Substitutions in a minibinder against a C_GCAxxG_C_C family protein

The target was a C_GCAxxG_C_C family protein from Eubacteriales, or possibly one domain of it. Its site was mostly helical, with a few loop residues, and mixed charged, polar and aromatic side chains.

Target sequence: MNHSEYAAELFTQGRSCSQAVAVAFCDKTGLTPEFAAKMASSFGGGMGRMREVCGAVSGMLMVLGLLYGYDDNGENDRAKKAHYARVQELAGKFREQNGSIICREILKNPPSDPAPTPRTAEFYQARPCARLVYSAAEILDEYIAAHPLETEK

Starting minibinder, 88 residues: MSRIKKIYLLSFGTDAISIVRGVSEEDAAKLAIKHMKKMSEKDLEELFRKVHEKVKKPRSYKGLLEDLLEIYLRFMPGLEKDIEEALQ

All structures and binding effects here were computed, and would need experiments to confirm them. Each mutant was built on and compared with the parent sequence, meaning the best design up to that point. Substitutions were always in the binder.

1. K56->R changed a helix 3 lysine that formed a salt bridge with target E142. Relative to the parent sequence, it did not appreciably alter the predicted association, and it was not kept. Arginine preserved the bridge and added a backbone hydrogen bond to target K93, suggesting that either positive side chain served here.

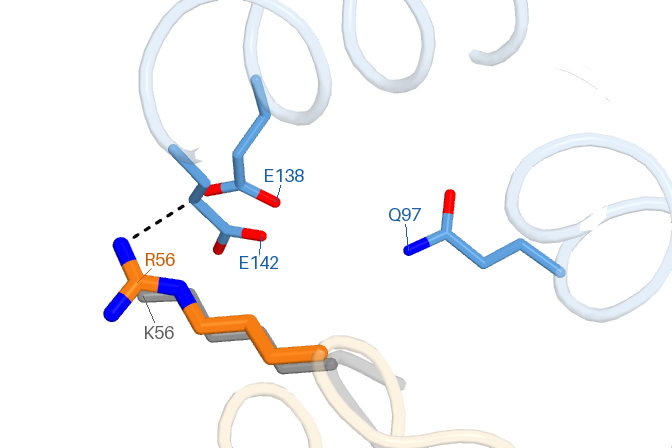
K56->R near target Q97, E138 and E142, with the old side chain gray, the new one orange and target residues blue. Dashes in these pictures mark polar contacts in a single prediction; the text follows the consensus of the predictions, so the two can differ.

2. I4->Y and Y8->D came together in helix 1. I4 had rested against target E5 and Y134, while Y8 had touched target R131, Y134 and S135, hydrogen-bonding to the last. This mutant lost much of its predicted affinity and was discarded. It could not be placed reliably on the target. Crowding at position 4 or charge at position 8 could have been responsible.

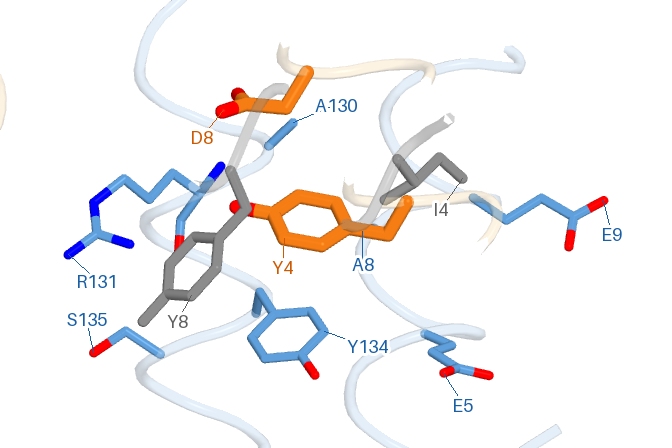
I4->Y and Y8->D near target E5, R131, Y134 and S135.

3. M76->F altered a loop residue with no lasting target contact. With it installed, the design was predicted to be a roughly equivalent binder, and the parent sequence stood. Phenylalanine also stayed clear of the target, which probably explained the indifference.

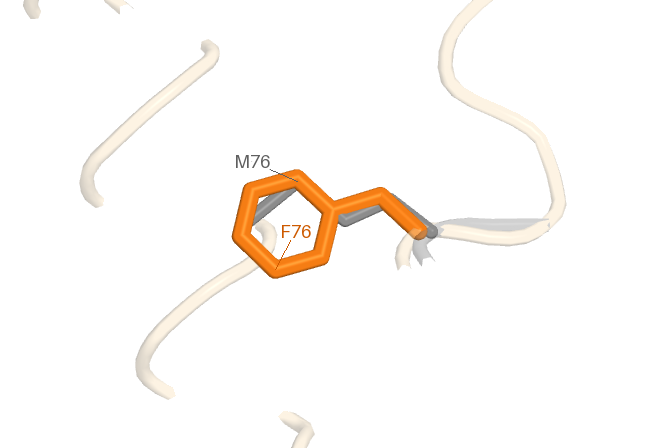
M76->F, with no target residue near enough to draw.

4. Y8->E alone replaced the helix 1 tyrosine lying against target R131, Y134 and S135. The computed call was far worse, and the mutant was dropped. No dependable binding mode emerged. Glutamate probably could not replace the ring's broad contact surface, and its charge may have been unwelcome near target E138.

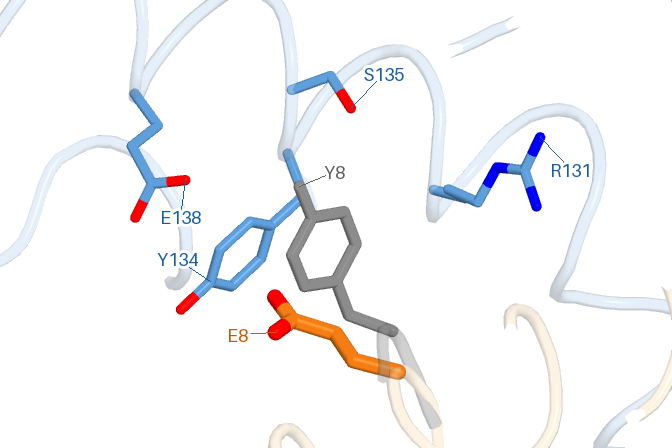
Y8->E overlaid on the parent pose, near target R131, Y134, S135 and E138.

5. Y8->G removed that same side chain, while S60->A changed a loop serine that grazed target E96. Predicted binding showed a large loss, and neither was kept. The complex was too uncertain to read. Glycine offered no side chain for packing and tends to destabilize helices, so position 8 was the likelier cause, though it was not isolated.

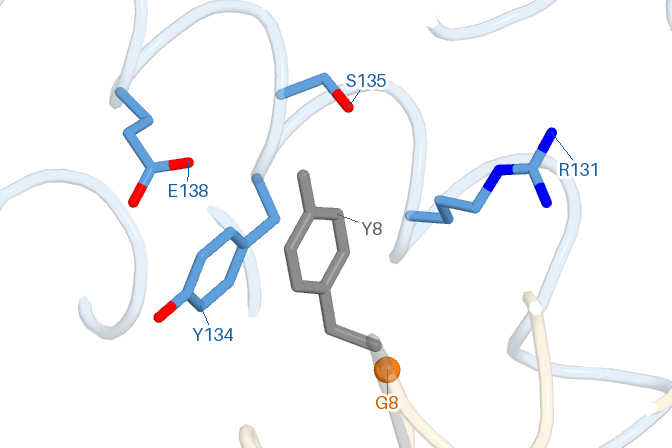
Y8->G overlaid on the parent pose, near target R131, Y134 and S135.

6. F12->E put an acid in place of the helix 1 ring that leaned on target R131. The target was predicted to find this a far looser partner, and it was rejected. No clear docking arrangement remained. Although glutamate can pair with arginine, target R131 apparently favored an aromatic neighbor at this position.

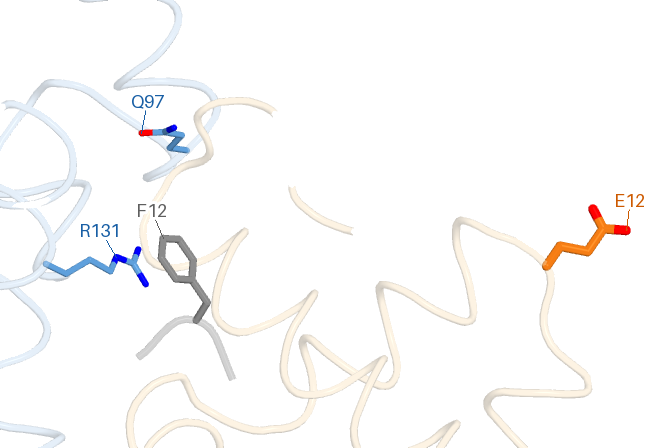
F12->E overlaid on the parent pose, near target Q97 and R131.

7. I4->K replaced the helix 1 isoleucine nestled against target E5 and Y134. It greatly weakened the modelled association and was not retained. The binder's placement became uncertain. Despite the nearby target glutamates, this spot seemed to need compact hydrophobic packing more than a complementary charge.

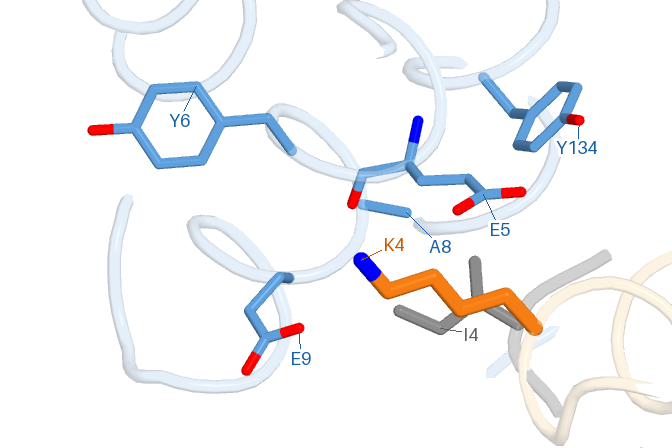
I4->K overlaid on the parent pose, near target E5, A8, E9 and Y134.

8. L10->Y and D15->I both lay in helix 1, where L10 had no consistent partner and D15 formed salt bridges with target R127 and R131. The mutant lost predicted affinity heavily and was set aside. Its contacts could not be assigned. Removing the acid from two arginines was a plausible cause, but the added tyrosine could also have interfered.

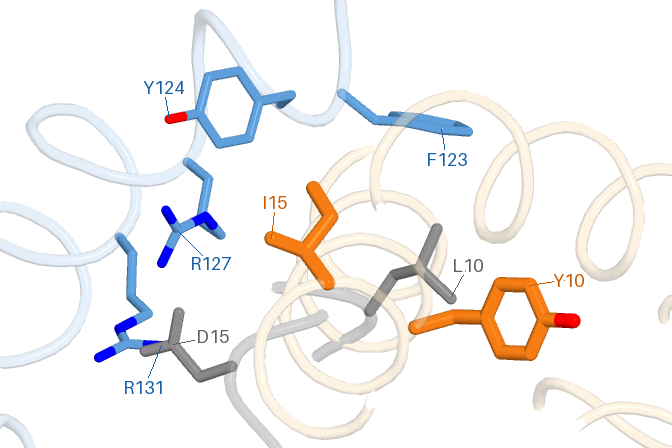
L10->Y and D15->I overlaid on the parent pose, near target F123, R127 and R131.

9. S60->Y enlarged the loop serine at the edge of target E96. With it installed, the design was predicted to be a far superior binder, and it became the parent sequence. The tyrosine itself made no persistent target contact, but the binder shifted. Binder R3 gained a salt bridge to target E9 and a hydrogen bond to target T12, and binder I4 reached target A8. Hydrogen bonds from binder Y8 and V55 to target S135 and Q97, respectively, disappeared, as did the packing of binder P58 against target E96. The benefit was presumably indirect, and the contacts did not reveal why the binder moved.

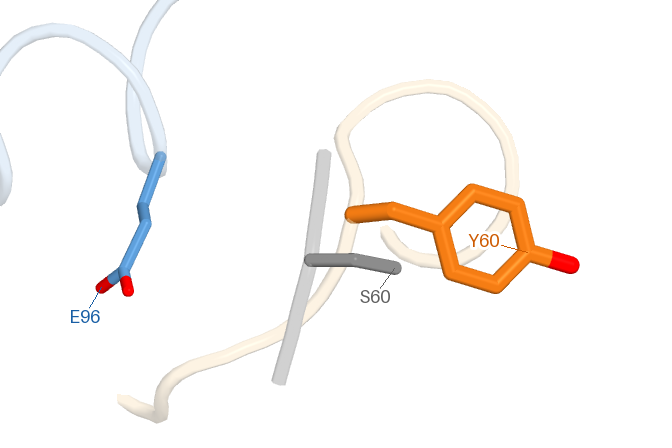
S60->Y near target E96.

10. F12->T removed the ring beside target R131, and H52->R replaced a helix 3 histidine that touched and hydrogen-bonded to target E138. The computed verdict was far worse than the new parent sequence, which stayed in place. No trustworthy complex resulted. Loss of the ring fitted the result for F12->E, although a contribution from position 52 could not be excluded.

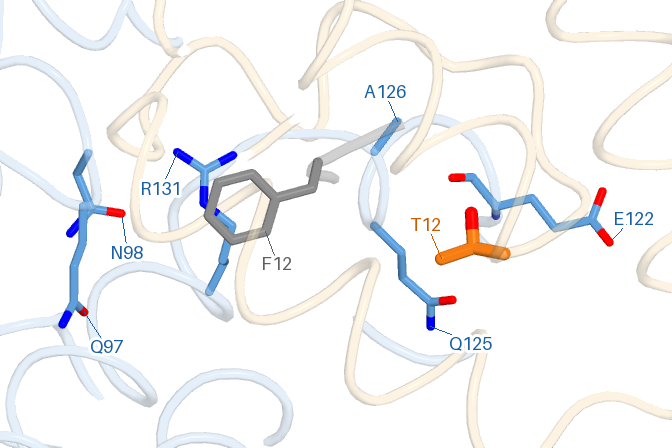
F12->T overlaid on the parent pose, near target Q97, N98 and R131.

11. V55->S changed a helix 3 valine in contact with target Q97. Modelled binding showed a loss relative to the parent sequence, so valine stayed. Serine hydrogen-bonded to target Q97, and binder S11 gained a backbone hydrogen bond to target R131. These bonds apparently did not repay the lost nonpolar contact, perhaps because they had to compete with water.

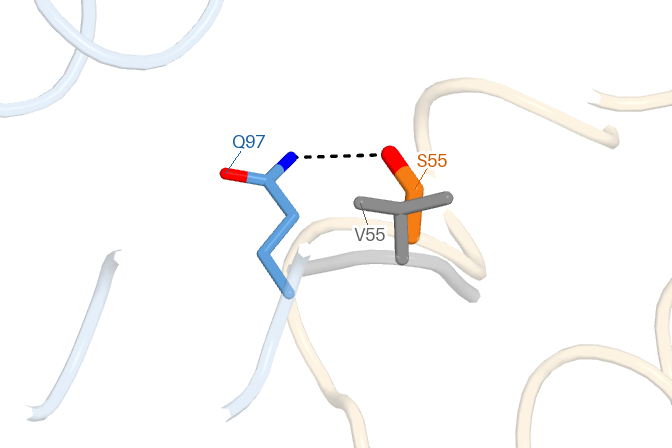
V55->S near target Q97.

12. K5->Y and D15->W placed two rings in helix 1. K5 had only brushed target E5, whereas D15 had held a salt bridge to target R131. The target was expected to find this a much looser partner, and both were abandoned. The binding geometry was unresolved. Suspicion again fell on losing the aspartate, though it was never changed alone.

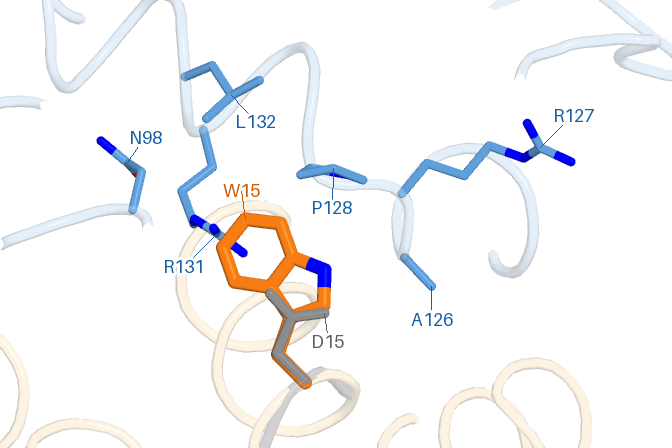
D15->W overlaid on the parent pose, near target R127, P128 and R131.

13. F12->W enlarged the ring against target R131, and A29->R replaced a helix 2 alanine touching target F123. The pair weakened the predicted association and was not carried forward. Tryptophan still met target R131, while the new arginine lay against target Q125 and A126. Among other changes, binder P58 gained contact with target E96 and Q97, but binder L10 and I33 lost target A126 and E122, respectively. Either larger side chain might have disturbed the fit.

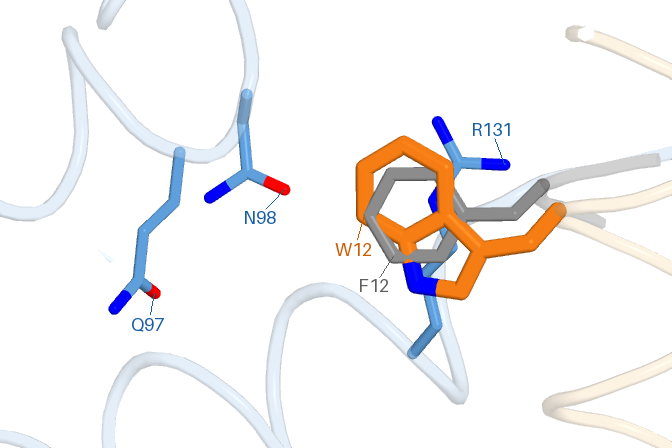
F12->W near target Q97, N98 and R131.

14. T14->F replaced a helix 1 threonine that sat against target A126. The mutant suffered a large drop in computed affinity and was discarded. Phenylalanine found no stable partner, and binder R3 and I4 lost the contacts they had gained with S60->Y. New contacts from binder K5 to target Y134 and binder Y8 to target E138 did not compensate. The bulky ring probably changed how the helix was seated.

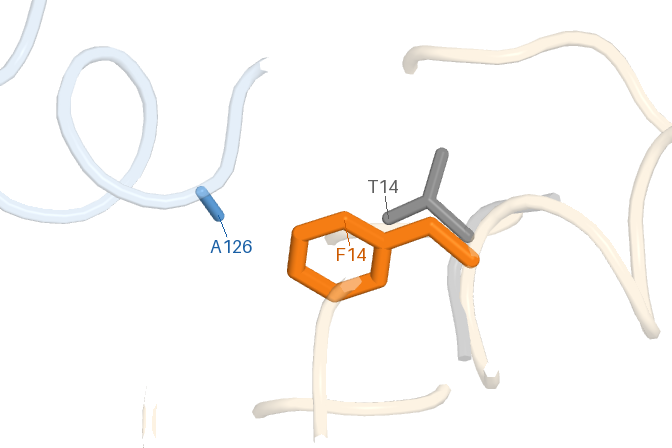
T14->F near target A126.

15. S11->W came with P58->H. In helix 1, S11 had fitted against target R131 and hydrogen-bonded both to it and to the backbone of target R127; the loop residue P58 had scarcely reached target E96. With both installed, the design was predicted to be a far inferior binder and was dropped. It had no well-defined position on the target. Tryptophan was probably too large for the serine's niche, though losing proline might also have loosened the loop.

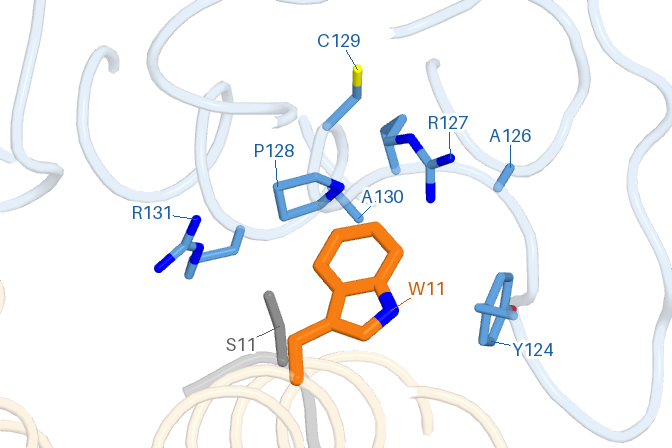
S11->W overlaid on the parent pose, near target R127, A130 and R131.

16. F12->Y added a hydroxyl to the ring beside target R131, while K30->R changed a helix 2 residue lacking regular target contact. The computed call was better, and this mutant became the parent sequence. Tyrosine kept the packing and added a hydrogen bond to the backbone of target Q97, while binder R30 remained unengaged. Binder L10 lost contact with target Q125, and binder S11 lost its bond to the backbone of target R127. The new hydrogen bond was the likeliest benefit, but neither substitution was tried alone.

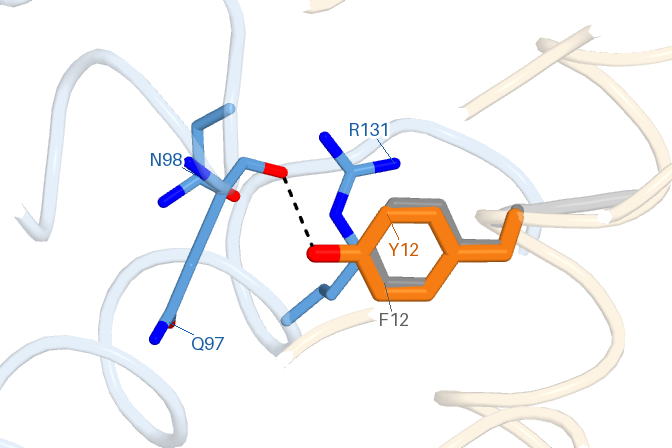
F12->Y near target Q97, N98 and R131.

17. Y12->N exchanged that tyrosine, which engaged target Q97 and R131, for a small amide. The result was a large predicted loss in binding, so tyrosine was retained. No convincing bound arrangement was found. Asparagine could form hydrogen bonds, but presumably lacked the ring's reach and flat surface.

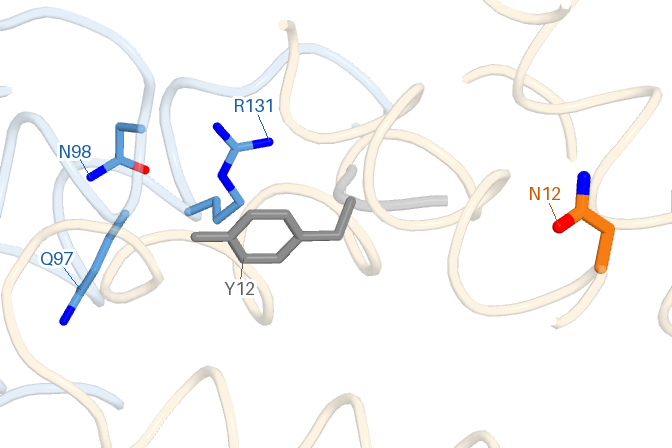
Y12->N overlaid on the parent pose, near target Q97, N98 and R131.

The best design overall was mutant 16, which carried F12->Y, K30->R and S60->Y and was predicted to bind far better than the starting design.

Final sequence: MSRIKKIYLLSYGTDAISIVRGVSEEDAARLAIKHMKKMSEKDLEELFRKVHEKVKKPRYYKGLLEDLLEIYLRFMPGLEKDIEEALQ

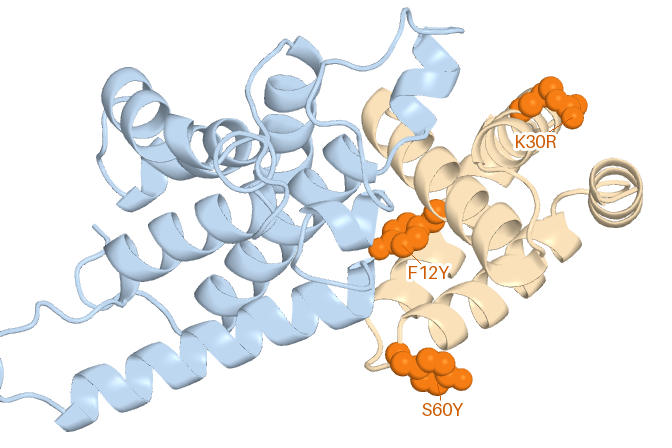
The final complex, with the target pale blue, the binder pale orange and side chains differing from the start as orange spheres.

The predictions favored an interface carried by binder helix 1, with a compact hydrophobic residue at position 4 and tyrosine at 8, both against target Y134. Around target R131 they favored an aromatic ring at binder position 12, probably best as tyrosine, and, on evidence from paired substitutions only, a small polar residue at 11 and an acid at 15. Valine was preferred to serine at binder position 55, and tyrosine at 60 helped without a direct contact. Positive side chains at binder positions 3, 37 and 56 met target glutamates in the final model, though their necessity was untested. The predictions argued against removing the rings at 8 or 12, placing a bulky ring at 14, or trading a packed hydrophobic side chain for a charged one merely because an opposite charge lay nearby.